Researcher: The target is human acetyl-coenzyme A thioesterase, ACOT12: CIHWDISKQASLSDSNVEALKKLAAKRGWEVTSTVEKIKIYTLEEHDVLSVWVEKHVGSPAHLAYRLLSDFTKRPLWDPHFVSCEVIDWVSEDDQLYHITCPILNDDKPKDLVVLVSRRKPLKDGNTYTVAVKSVILPSVPPSPQYIRSEIICAGFLIHAIDSNSCIVSYFNHMSASILPYFAGNLGGWSKSIEETAASCIQFLENPPDD

The starting binder is this nanobody: QVQLVESGGGLVQAGGSLRLSCAASGFTFSDYTMAWFRRAPGKEREFVAAISWRGSNTFYTDSVKGRFTISRDHAKNTVSLQMNSLRPEDTAVYYCAAMPRSAHYRYEEEYDYWGQGTRVTVSA

How does it sit, numbering each chain sequentially?

Modeller: Every structure and outcome here is computed, with no experimental test behind it. Binder T33, N57, F59, M99 and Y105 gather around W89 on a target strand. In CDR3, H104 hydrogen-bonds to target S69, R118 and the backbone of R66. Salt bridges join binder R106 to target E92, and binder E109 and E110 to target R66.

Researcher: Would H104->I with R106->D hurt how this binder sticks?

Modeller: Yes, it's predicted to hurt, so the start remains our reference. Isoleucine cannot make histidine's side-chain hydrogen bonds, and aspartate reverses the charge that pairs with target E92. Either could explain why the mutant has no reliable placement.

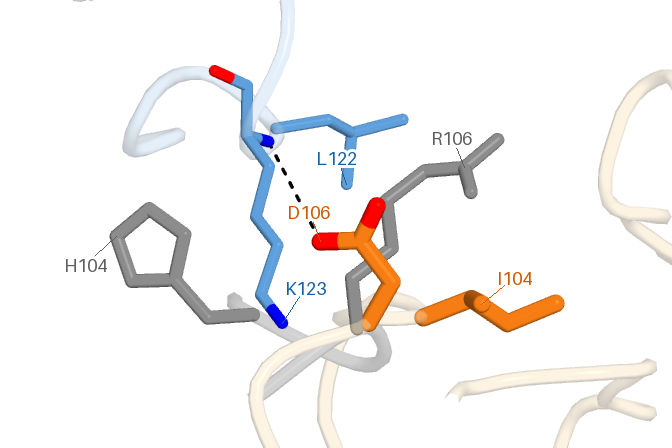
H104->I and R106->D near target L122 and K123, with the old binder laid onto the new pose, old side chains gray, new ones orange and target residues blue. Only one of the repeated predictions is pictured each time, with dashes for its possible hydrogen bonds; the text goes by what most predictions agree on, which may be fewer bonds.

Researcher: Does the mutant with F59->I and R101->S bind less well than the reference?

Modeller: Yes, less well in the prediction, and its position is uncertain. In the reference, F59 of CDR2 lies against target W89, S91 and E92, while R101 of CDR3 only grazes target T72 and V86. Losing the aromatic ring may matter, but the edits can't be separated.

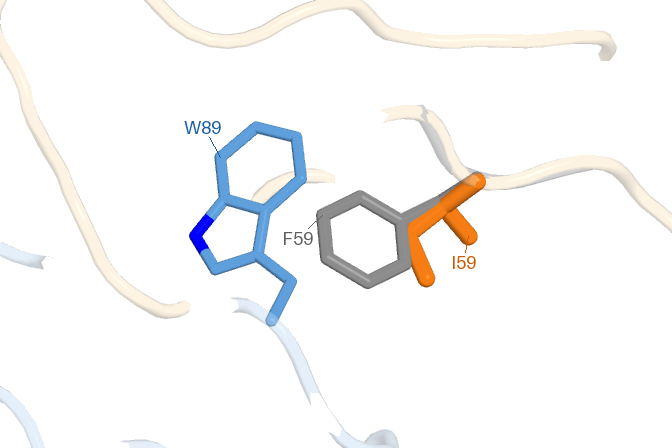
F59->I beside target W89, with the old binder laid onto the new pose.

Researcher: Is the interaction likely to be reinforced by T33->A with H104->Y?

Modeller: Yes, likely reinforced, and both enter the reference. In CDR1, the smaller A33 still touches target W89. Binder Y104 trades histidine's hydrogen bonds for one to the backbone of target S69, and rests against target S69, D93, Q95 and R118. Binder R101 gains a backbone hydrogen bond to target W89, while binder N57 stops leaning on it. The larger ring may fill its site better, though either edit could be responsible.

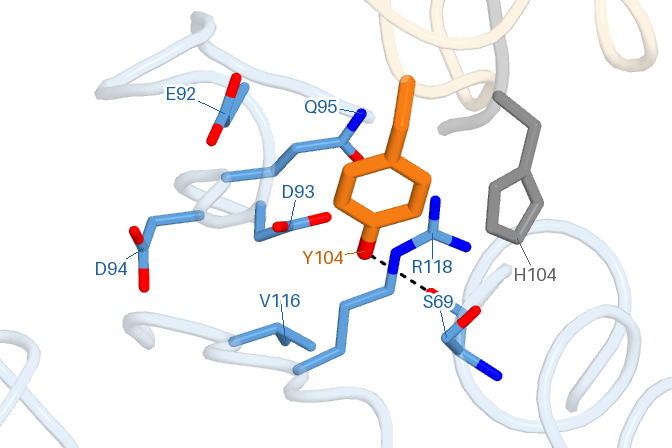
H104->Y among target S69, D93, Q95 and R118.

Researcher: Does A33->T with R101->H make this binder stickier?

Modeller: No, it's predicted to be far less sticky, with no dependable fit. Reference A33 and R101 both contact target W89, and R101 also meets target V86. Since the start accommodates threonine, I suspect the loss of arginine, but that edit isn't isolated.

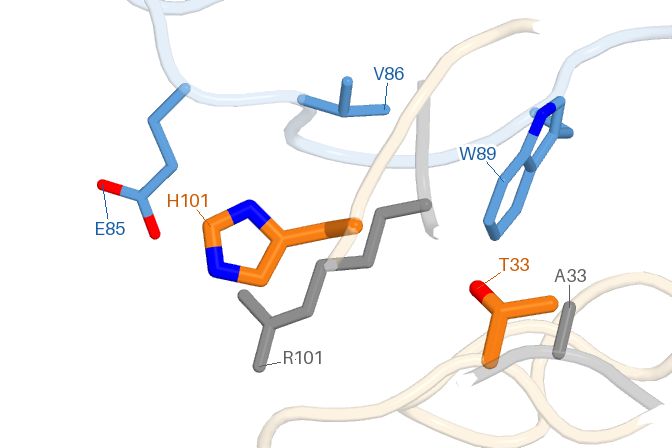
R101->H and A33->T with target E85, V86 and W89.

Researcher: Would A103->Y with E110->D hurt binding?

Modeller: Yes, it's predicted to hurt badly. In the reference CDR3, the A103 backbone hydrogen-bonds to target Q95, and E110 now pairs with target R118. Tyrosine may crowd that close approach, or the shorter aspartate may fall short of its partner. The mutant's geometry is too doubtful to tell.

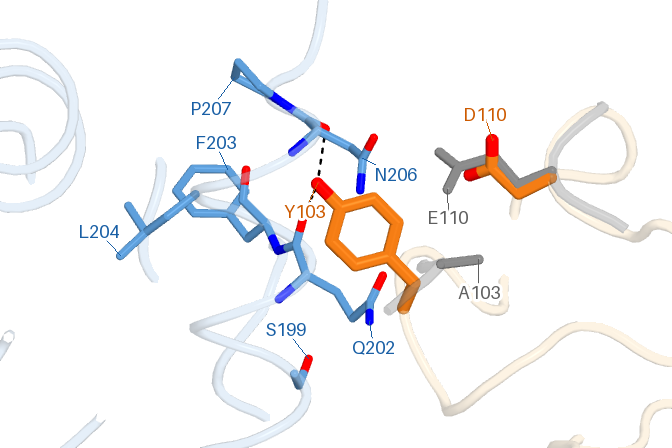
A103->Y and E110->D near target S199, Q202 and F203, with the old binder laid onto the new pose.

Researcher: Does the mutant with S52->N and A103->S bind less well?

Modeller: No, it's expected to bind better, and it becomes the reference. In CDR2, S52 hardly reaches target D88 and W89, whereas N52 hydrogen-bonds to the first and lies against the second. Binder S103 keeps the backbone bond to target Q95 and adds one to target W89, and binder R54 gains a salt bridge with target D88. The grip on the strand looks more complete, though neither edit earns sole credit.

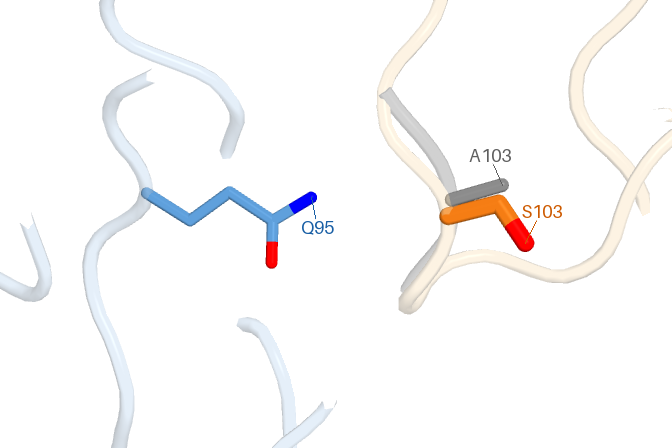
A103->S beside target Q95.

Researcher: Is the interaction likely to be reinforced by S103->A with Y107->H?

Modeller: No, likely much undermined, with no clear placement. Reference S103 bonds through its backbone to target W89 and Q95, while Y107, further along CDR3, hydrogen-bonds to target D93 and touches target K120. Histidine may lack the reach, and removing serine may contribute too.

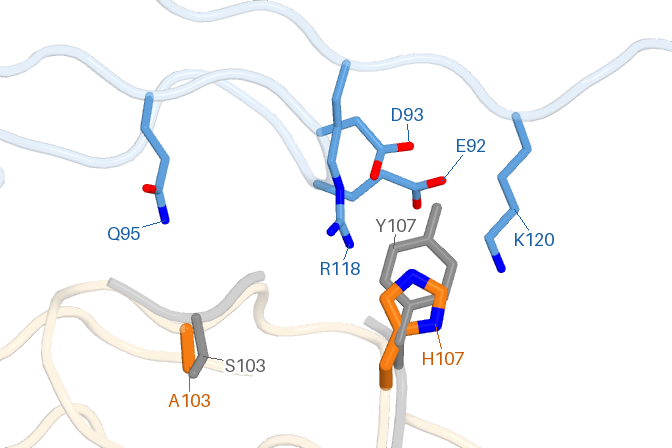
Y107->H and S103->A with target D93, Q95, R118 and K120.

Researcher: Does N52->D make the binder stickier?

Modeller: No, far less sticky by prediction, and it finds no convincing position. Binder N52 hydrogen-bonds to target D88. Aspartate has nearly the same shape but lacks the amide donor and brings a negative charge, so repulsion between the acids is a plausible cause.

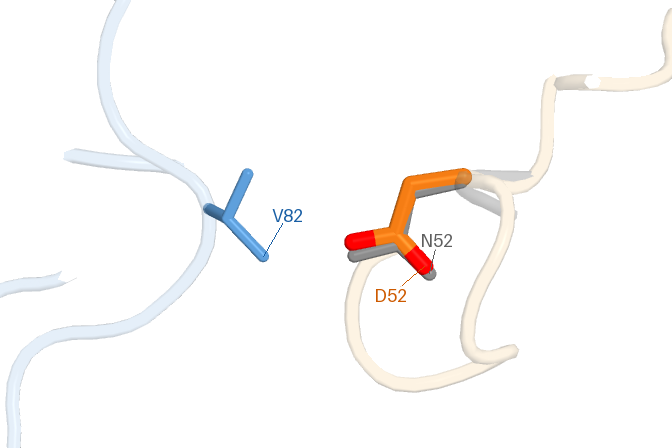
N52->D near target V82, with the old binder laid onto the new pose.

Researcher: Would A33->E with S103->A hurt how it sticks?

Modeller: Yes, it's predicted to hurt a great deal, leaving the binding arrangement unresolved. Binder A33 sits against target W89, where a longer, charged side chain probably fits poorly. Binder S103, bonded to target W89 and Q95, changes too, so the blame may be shared.

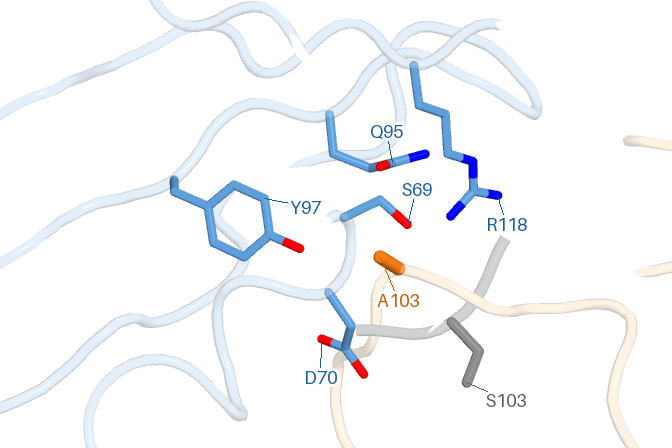
S103->A with target D70, Q95 and Y97.

Researcher: Does the I51->F mutant bind less well than the reference?

Modeller: Yes, far less well as modelled, with no trustworthy placement. I51 in CDR2 only brushes target W89, so its contacts don't explain this. A bulkier ring might disturb the nanobody's own packing beneath the loop.

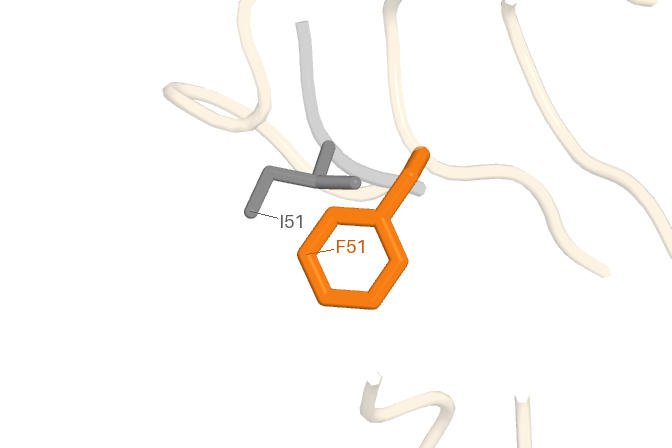
I51->F, with no target residue close enough to be drawn.

Researcher: Is the interaction likely to be reinforced by Y104->T?

Modeller: No, likely undermined. Binder Y104 bonds to the backbone of target S69 and spreads across target D93, D94, Q95 and R118. Threonine merely skims target W89 and R118. Binder S103 picks up a hydrogen bond to target D70, but that apparently can't make up for the missing ring.

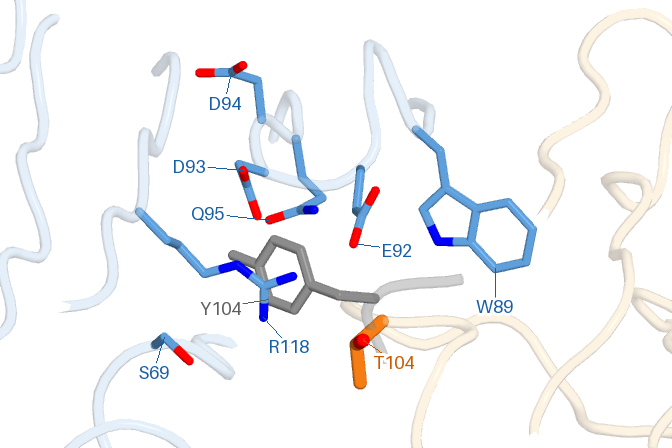
Y104->T among target S69, W89, D93, Q95 and R118.

Researcher: Does S102->K make this binder stickier?

Modeller: Yes, it's predicted to be far stickier, and the edit is kept. In CDR3, S102 hydrogen-bonds to target D70, T72 and Q95, whereas K102 makes a backbone bond to target W89. Next door, binder S103 gains hydrogen bonds to target D70 and Y97, and binder Y104 settles against target D70, while some contacts with target D93 go. Lysine forms no salt bridge, so the benefit may come from reseating the loop.

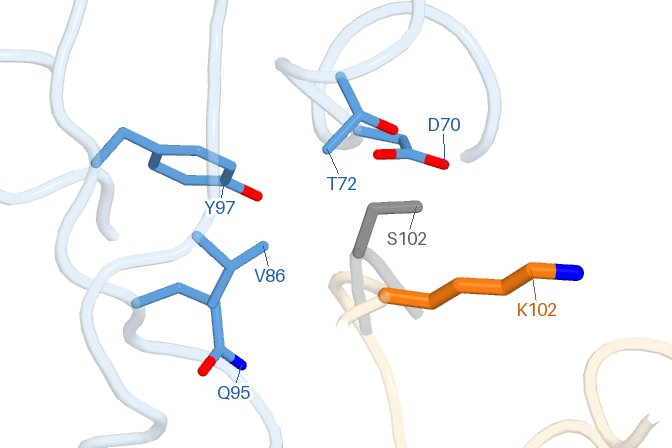
S102->K with target D70, T72, V86, Q95 and Y97.

Researcher: Would E109->Q hurt binding?

Modeller: Yes, it's predicted to hurt severely, and the complex becomes uncertain. E109 in CDR3 forms a salt bridge with R66 on a target helix. Glutamine keeps the size but drops the charge, which suggests the charge is what counts.

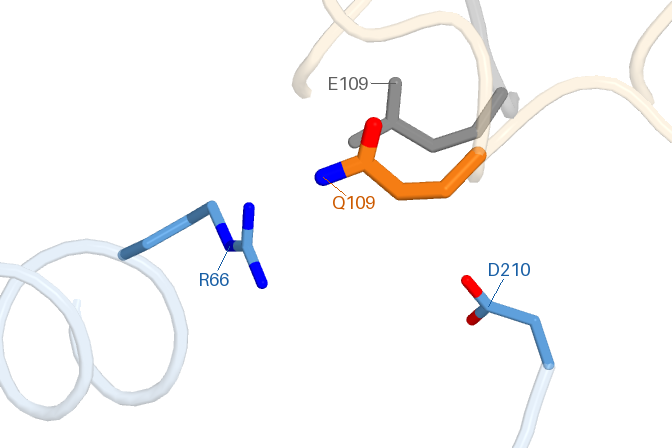
E109->Q with target R66 and D210.

Researcher: Does the W53->H mutant bind less well?

Modeller: Yes, it's expected to bind far less well, with no well-defined fit. W53 in CDR2 covers target V86, D88 and W89. The smaller, more polar histidine probably can't cover that stretch of strand.

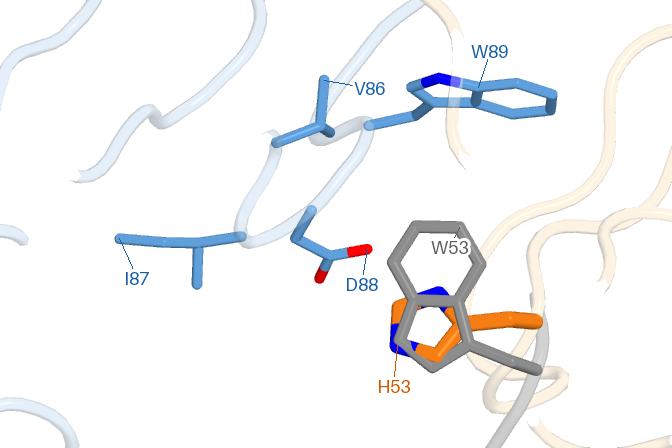
W53->H with target V86, I87, D88 and W89.

Researcher: Which design is best overall?

Modeller: The one carrying T33->A, S52->N, S102->K, A103->S and H104->Y. Its interface is confidently modelled, and it's predicted to bind far better than the start: QVQLVESGGGLVQAGGSLRLSCAASGFTFSDYAMAWFRRAPGKEREFVAAINWRGSNTFYTDSVKGRFTISRDHAKNTVSLQMNSLRPEDTAVYYCAAMPRKSYYRYEEEYDYWGQGTRVTVSA

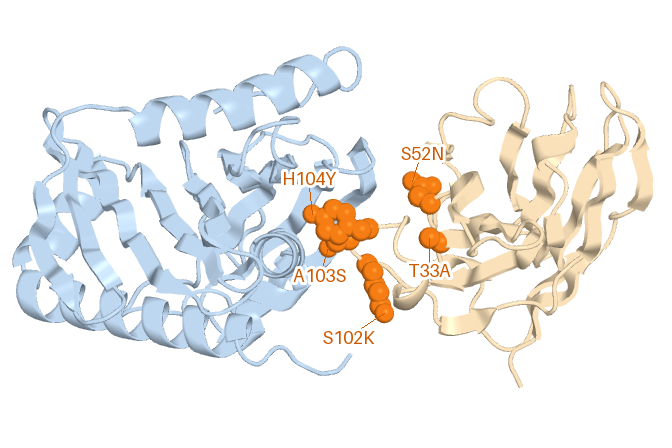
The whole final complex, with the target pale blue, the binder pale orange and side chains that differ from the start as orange spheres.

Researcher: What does this target want from a binder?

Modeller: The predictions favor surrounding target W89 with a small residue at binder position 33 and large hydrophobic ones, as in W53, F59, M99 and Y105. Target D88 suits a neutral hydrogen-bond donor at binder 52, with R54 alongside. In CDR3, they favor lysine at 102, serine at 103 facing target D70 and Y97, and a broad aromatic at 104. Charges should be complementary, with binder E109 against target R66 and binder R106 against target E92.

On the binder, they argue against an acid at 52, phenylalanine at 51, smaller side chains at 53 or 104, and neutralizing 109. Glutamate at 33, tyrosine at 103 and replacing F59, R101, R106, Y107 or E110 also look unfavorable, though that evidence comes only from paired edits.